A histidine on a β-strand, flanked by a helix with a partly hydrophobic face, marks the binding site on this target, an amidohydrolase family protein from Bacillaceae. The binder is a 69-residue miniprotein. All structures and outcomes described here are computed predictions, and none has been measured.

Target sequence: MQLVVHAMGDRAIDLIVDTFYEETAWLNDAPSVRIEHAAMPTVRALQKAAKWGIGFVPQPISLFCEIESYLENLGLEKTQTLYGVQTFLQRGIATALSSDAPATSWAEAANPFVTRQAAVTRMAYDGTDLGAAERISVGQALQLYTA

Starting binder: GPRTLELFIFPDDDDDSVTVKVRTPSGNTETVRVSIGSSKVVDLDDIRITIAKKYRDDGNGLKLVIELQ

This is the structural model for those sequences.
Amino acid sequence: MQLVVHAMGDRAIDLIVDTFYEETAWLNDAPSVRIEHAAMPTVRALQKAAKWGIGFVPQPISLFCEIESYLENLGLEKTQTLYGVQTFLQRGIATALSSDAPATSWAEAANPFVTRQAAVTRMAYDGTDLGAAERISVGQALQLYTA
Amino acid sequence: GPRTLELFIFPDDDDDSVTVKVRTPSGNTETVRVSIGSSKVVDLDDIRITIAKKYRDDGNGLKLVIELQ
């Protein structure tokens, strides 16, 4: 049984990482715990997740589709750090991409091409720059995507 | 891939409690609110999960205790 934990913000992510770090893994072929969304992990949470094999499944399609809401609530600078796929990879975190973005209103939210495009380009549907530092390659996006 | 149990974590504004929604593989759900020093049991679709919130033993922050049967 894999635990799939939905945690968006830094407080929720820290709580879950602190719950499961130092725990013995019970799965051999996948992370025993994975965090969905993982929009705003702290550096502390990233270090623990990497060390203890906690997986992250960010959803950059949410930024692509709902950019106006993110800009209104967080501003541009903070928004450009969310769902930091390149940062997760550089820190050695087990990372996957998913098209399951239940909070989005877009008709093509389940389209895997849109999810991969958002991760590779870091551009929203309206051309807003989502943070070039978090771009990944097309090859990486194909490897990370889970149906 | 492995079978999954889903947890949805909603920390309350004051950090004294957390709301946790549990979703089983069949899609059935139950929601509990857990305060520091308390526990709740979710017994759903032959899945029994105990959720508690406490201070970490080293005194540095908070954790959940999550036990599956």

The binder's first strand pairs with the target strand through backbone hydrogen bonds to Q2, V4 and the histidine, H6. Binder residues 63, 64 and 66 lie against the target helix around T19. Each round mutates the best design so far, called the template, and only improvements are carried forward. Mutations always refer to the binder.

Round 1 makes E6Y in the first strand, where the glutamate rests on target V4 and hydrogen-bonds to H6. Against the template, E6Y is predicted to leave a poorer binder. The tyrosine keeps the V4 contact but not the hydrogen bond, suggesting that aromatic bulk cannot replace the glutamate's polar interaction.

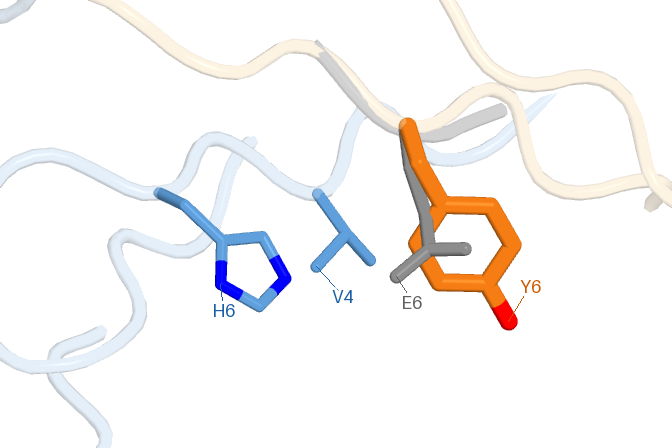
E6Y beside target V4 and H6, with the old side chain in gray, the new one in orange and target residues in blue. Only one of the repeated predictions is pictured each time, with dashes for its possible hydrogen bonds; the text follows the consensus of the predictions, so the two can differ.

Round 2 combines the loop mutations G61D and K63I. The glycine has no stable partner, and the lysine touches target T19. The variant's predicted affinity comes out about even with the template's. Binder I63 contacts target D18 and T19, while L64 loses its packing against T19. The new aspartate forms salt bridges with target R44 and K48 but also presses against D18, so attraction and repulsion may cancel.

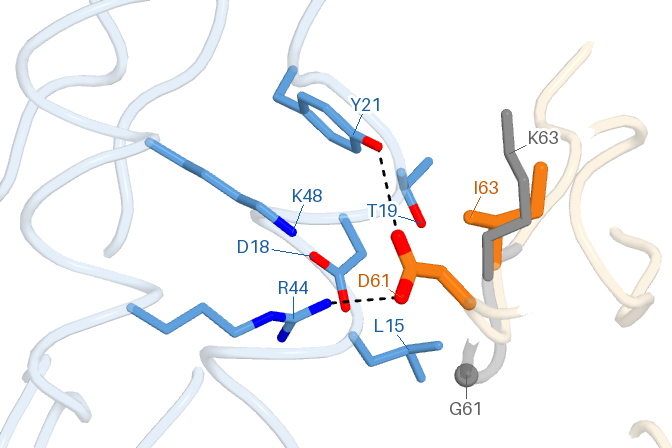
G61D and K63I with target L15, D18, T19, Y21, R44 and K48.

Round 3 pairs E6P, at the glutamate facing target V4 and H6, with I9A. The isoleucine nestles against target V5, A12 and I16, and its backbone bonds to H6. The computed call is far worse. The binder cannot be placed reliably on the target. Proline may distort the paired strand and alanine would remove hydrophobic packing, but their effects cannot be separated.

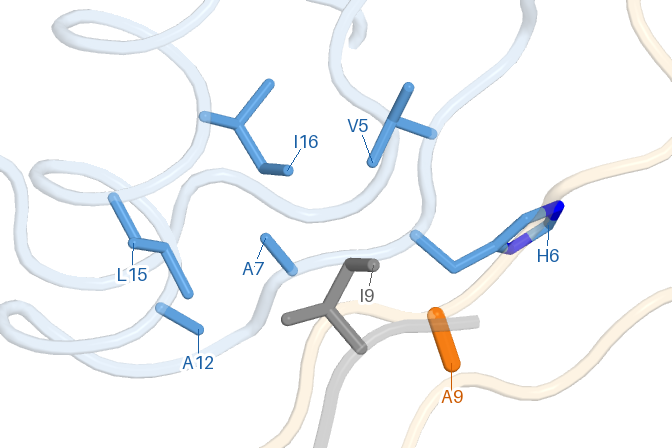
I9A, with the variant laid onto the template's pose, among target V5, H6, A7, A12, L15 and I16.

Round 4 introduces D14Q at a loop position with no persistent target contact. The mutation is predicted to leave the interaction essentially alone. The glutamine finds no partner either, and the salt bridge to target R11 passes from binder D15 to D13. This acidic loop appears to have carboxylates to spare.

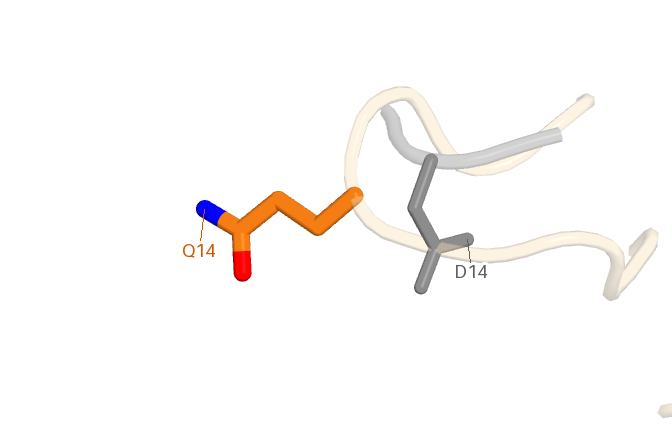
D14Q, with no target residue near enough to be drawn.

Round 5 makes L5E and L7K. Both leucines take part in the backbone pairing, with L5 lying against target M1 and L3, and L7 against V5. This binder is expected to bind far more weakly than the template. No dependable bound arrangement emerges, probably because charged groups are costly to bury against these hydrophobic side chains. Either mutation, or both, could be responsible.

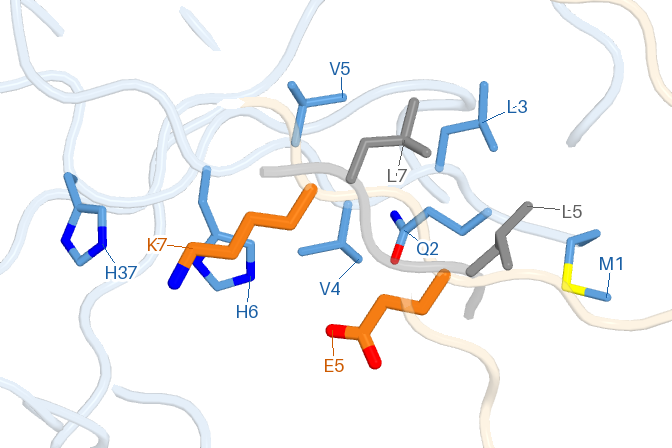
L5E and L7K, with the variant laid onto the template's pose, beside target M1 through H6 and H37.

Round 6 tests E6I, again replacing the glutamate that meets target V4 and H6. Against the template, the variant loses on predicted affinity. Isoleucine only grazes the two residues and has no side-chain group able to hydrogen-bond. Although it generally suits β-strands, that preference seems not to make up for the lost contacts.

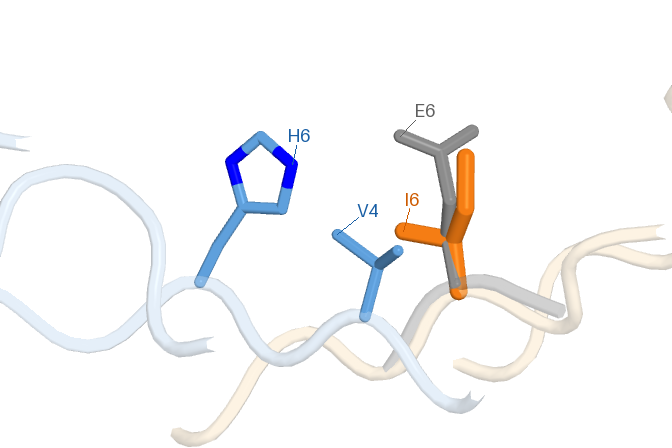
E6I next to target V4 and H6.

Round 7 makes R3N just ahead of the first strand, where the arginine leans on target M1 and shares a backbone hydrogen bond with Q2. R3N is predicted to leave binding about unchanged. The M1 contact goes, the Q2 bond stays, and binder D14 gains a backbone hydrogen bond to target R11. Position 3 probably contributes mainly through its main chain.

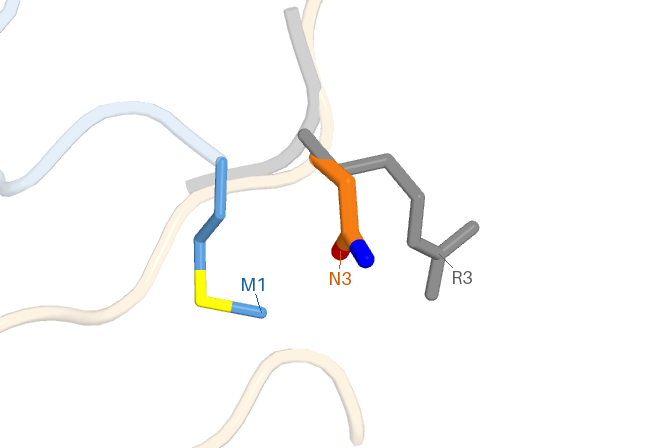
R3N next to target M1.

Round 8 combines F8Q and L64V. The phenylalanine lies against target H6, while the leucine touches L15 and T19 and makes a backbone hydrogen bond to T19. The modelled affinity comes out behind the template's. The glutamine still meets H6, but the valine contacts T19 and F20, giving up L15 and the hydrogen bond. Binder I66 gains target L3, whereas binder I9 and V18 lose A12 and L15, respectively. Looser coverage of the helix is a plausible cause, though neither mutation is isolated.

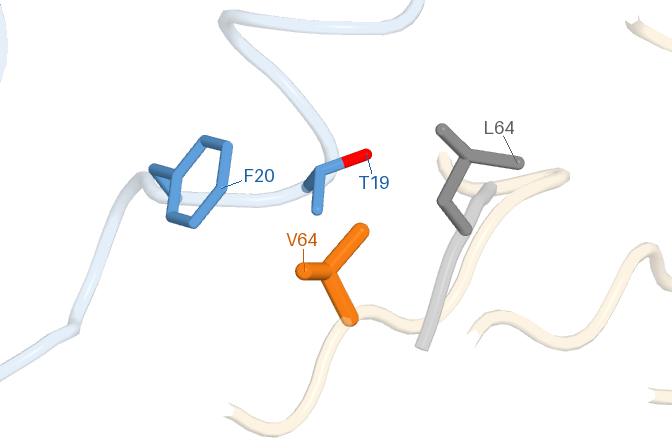
L64V near target T19 and F20, with the old binder laid onto the new pose.

Round 9 joins T4Y to K63I. The threonine, in the first strand, touches target V4, and the lysine touches T19. The predicted call is better, and this variant becomes the template. The tyrosine spans target Q2 and V4, and the isoleucine covers D18 and T19. Binder D14 gains a backbone hydrogen bond to target R11, while binder L64 stops packing against T19. Broader coverage at both sites may explain the gain, but it cannot be assigned to one mutation, since K63I also had a partner in round 2.

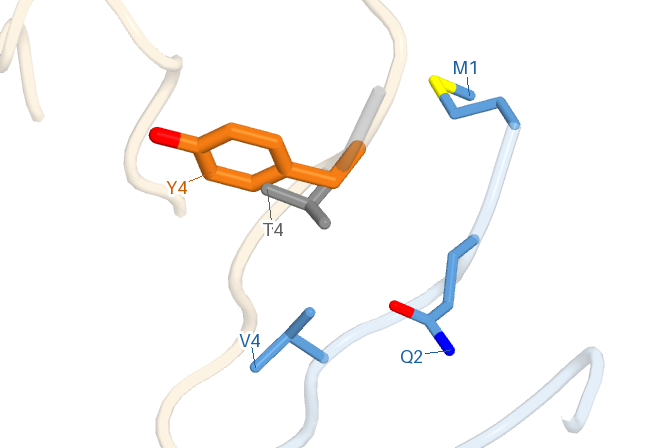
T4Y with target M1, Q2 and V4.

Round 10 makes Y4V and E6H, replacing the tyrosine over target Q2 and V4 and the glutamate over V4 and H6. Together they are predicted to weaken the interaction. Valine reaches only V4, while histidine retains both of the glutamate's contacts, including the hydrogen bond. Binder P2 and R3 pick up target L27 and M1, respectively. The cost may lie in the smaller side chain at position 4, the missing carboxylate at position 6, or both.

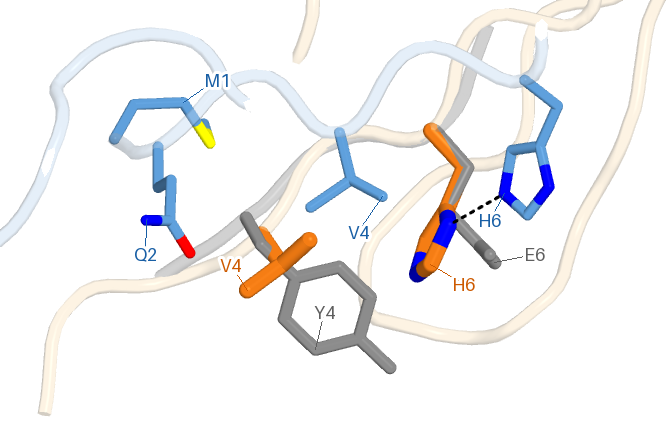
Y4V and E6H across from target M1, Q2, V4 and H6.

Round 11 evaluates G61D alone, at a glycine that still has no regular target contact. This binder is computed to bind more weakly than the template. The aspartate sits near the like-charged target D18, without the salt bridges of round 2. It hydrogen-bonds to target Y21, but binder R56 loses its own bond to that residue. Uncompensated repulsion is a likely reason.

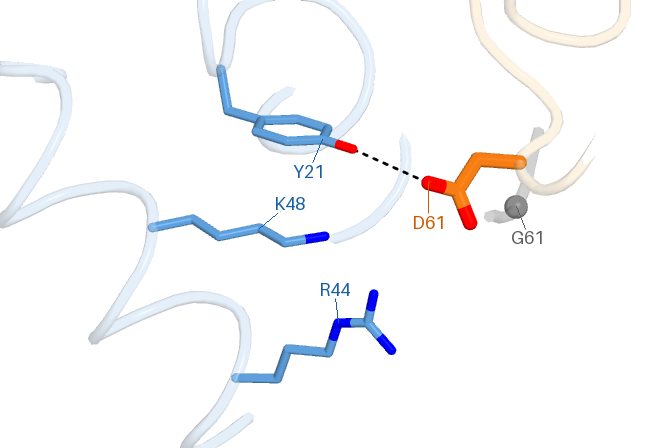
G61D with target Y21, R44 and K48.

Round 12 introduces L5Y and L64Y. The first leucine contacts target M1 and L3, and the second contacts L15 and has a backbone hydrogen bond to T19. The variant loses heavily on predicted affinity. Binder Y64 preserves the leucine's contacts, but Y5 no longer touches target L3. Further along, binder I9 loses target A12 and its backbone bond to H6, and binder P11 leaves R11. Despite new contacts elsewhere with target L3, T19 and W26, the added bulk appears to pry up the end of the strand.

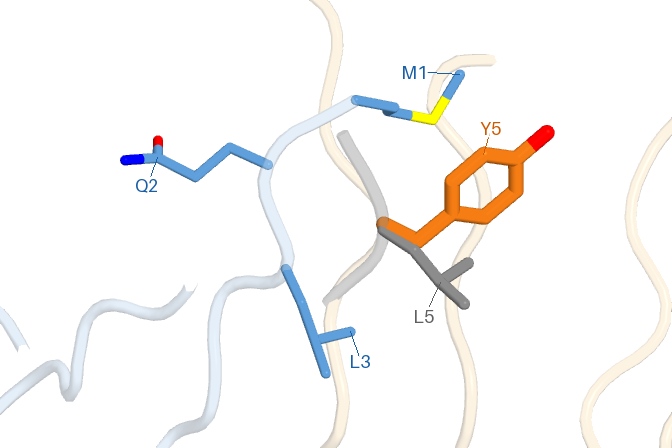
L5Y beside target M1, Q2 and L3.

Round 13 couples E6Q, opposite target V4 and H6, with D58A, at a loop aspartate that just brushes target Y21. The pair is predicted to leave a much poorer binder. Glutamine keeps the glutamate's contacts, and alanine makes no lasting ones. Binder R56 shifts its hydrogen bond to the backbone of Y21, and binder I47 replaces L68 against target M1. These modest changes do not explain so large a loss, although either negative charge could matter.

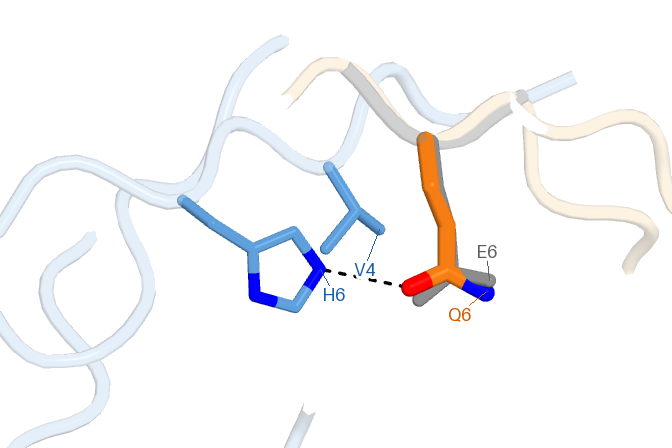
E6Q facing target V4 and H6.

Round 14 makes V65P at a loop residue that lies between two helix contacts but has no steady one itself. Its computed affinity comes out ahead, and the variant becomes the template. The proline only skims target T19, so direct contact explains little. Its ring restricts the backbone and may hold the neighbouring L64 and I66 in a shape suited to the helix.

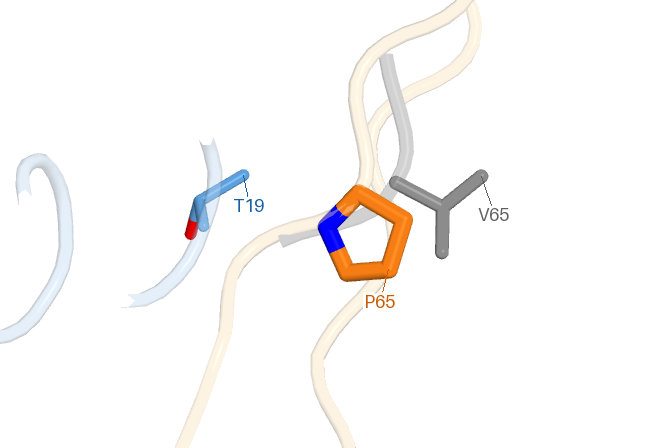
V65P near target T19.

Round 15 tests P2V with Y4L. The proline lightly touches target M1, and the tyrosine covers Q2 and V4. The modelled call is worse. Leucine keeps both of the tyrosine's partners, valine reaches target M1, Q2 and L27, and binder R3 and L7 gain M1 and L3, respectively. The contacts therefore do not account for the result. The aromatic surface or the proline's rigidity may be worth more than the added packing.

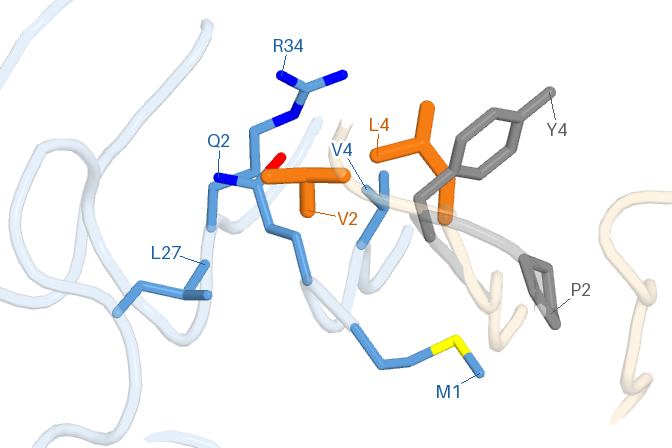
Y4L and P2V with target M1, Q2, V4, L27 and R34.

Round 16 applies G61D to the template that now carries P65, where the glycine remains free of stable contacts. The mutation is expected to leave the interaction much as it was. The aspartate again lies against target D18 but forms salt bridges with R44 and K48, and binder P2 and R3 add contacts with target Q2, L27 and M1. Across its three appearances, this charge seems tolerated when those basic residues offset the repulsion.

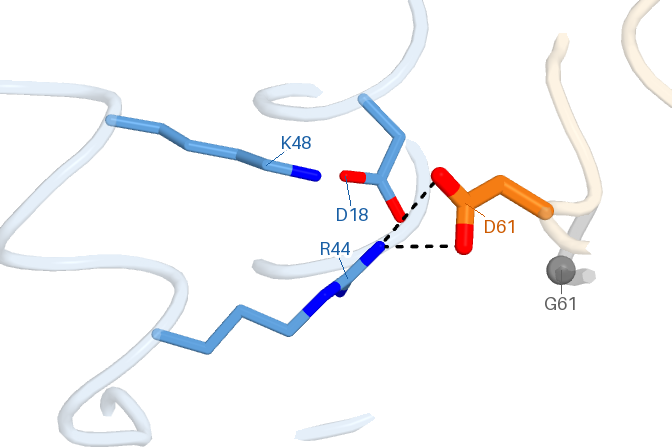
G61D among target D18, R44 and K48.

Round 17 evaluates F8Y, at the ring that rests on target H6. This binder is predicted to bind about as strongly as the template. Tyrosine makes the same contact and gains no hydrogen bond to the target, which suggests that its hydroxyl neither helps nor obstructs.

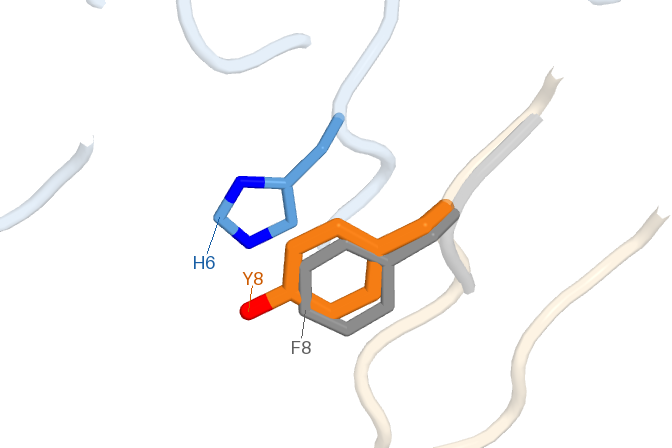
F8Y against target H6.

Round 18 makes L7F, at the leucine that touches target V5 and pairs with the backbone of V4 and H6. The variant roughly ties with the template on modelled affinity. Phenylalanine keeps all of these interactions, while binder L5 loses target L3 and binder I66 loses F20. The larger hydrophobe may add about as much packing as it displaces.

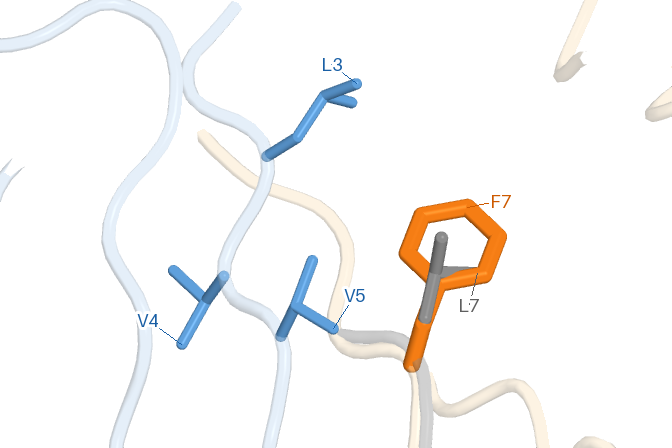
L7F with target L3, V4 and V5.

Round 19 combines P2L, at the proline in slight contact with target M1, and I63K, which restores lysine where isoleucine covers target D18 and T19. The mutations are predicted to leave a far poorer binder. Leucine reaches target Q2 and L27, and lysine keeps T19 but trades the D18 contact for a salt bridge with target E22. An exposed ion pair may be a poor substitute for the isoleucine's packing, although the loss of the proline, shared with round 15, could also be responsible.

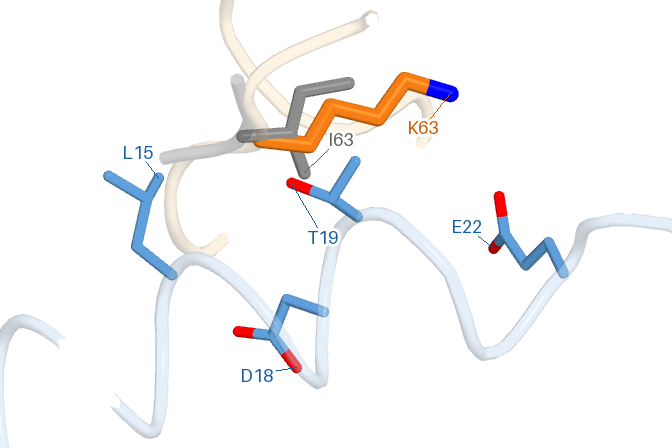
I63K with target L15, D18, T19 and E22.

The best design is the template from round 14, which carries T4Y, K63I and V65P. It is predicted to bind far better than the starting design, and its interface is modelled with confidence.

Final binder: GPRYLELFIFPDDDDDSVTVKVRTPSGNTETVRVSIGSSKVVDLDDIRITIAKKYRDDGNGLILPIELQ

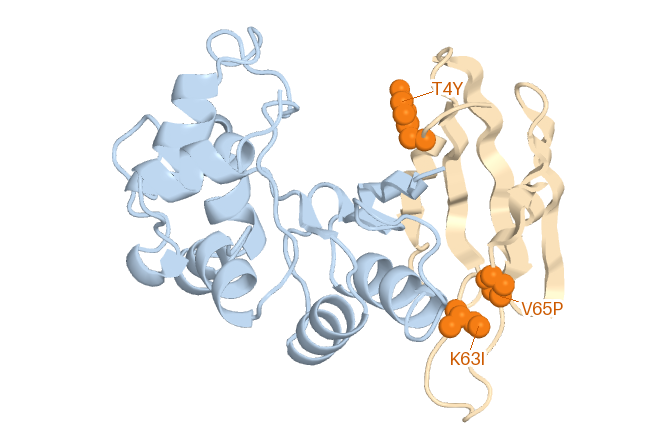
The final complex, with the target in pale blue, the binder in pale orange and the side chains that differ from the start as orange spheres.

The predictions favor a binder that pairs a strand with the backbone of target Q2, V4 and H6. One face of that strand should be hydrophobic, with binder L5 against target M1 and L3, leucine or phenylalanine at position 7 against V5, and binder I9 against V5, A12 and I16. On the other face, the favored residues are tyrosine at position 4, glutamate at position 6 and phenylalanine or tyrosine at position 8, the latter two positions both engaging target H6. An acidic loop beyond the strand meets target R11, and the side chains at positions 3 and 14 tolerate the polar replacements tried.

Along the target helix, the predictions favor nonpolar side chains, with binder I63 over D18 and T19, L64 on L15 and I66 on F20, and proline at position 65. Tyrosine and isoleucine at position 6 are best avoided, and aspartate at position 61, near target D18, is neutral at best. Paired mutations give less specific warnings, with the largest predicted losses in variants that put charges at positions 5 and 7, put tyrosines at 5 and 64, combine a strand proline with a shortened residue 9, neutralize both E6 and D58, or replace P2 while returning lysine to position 63.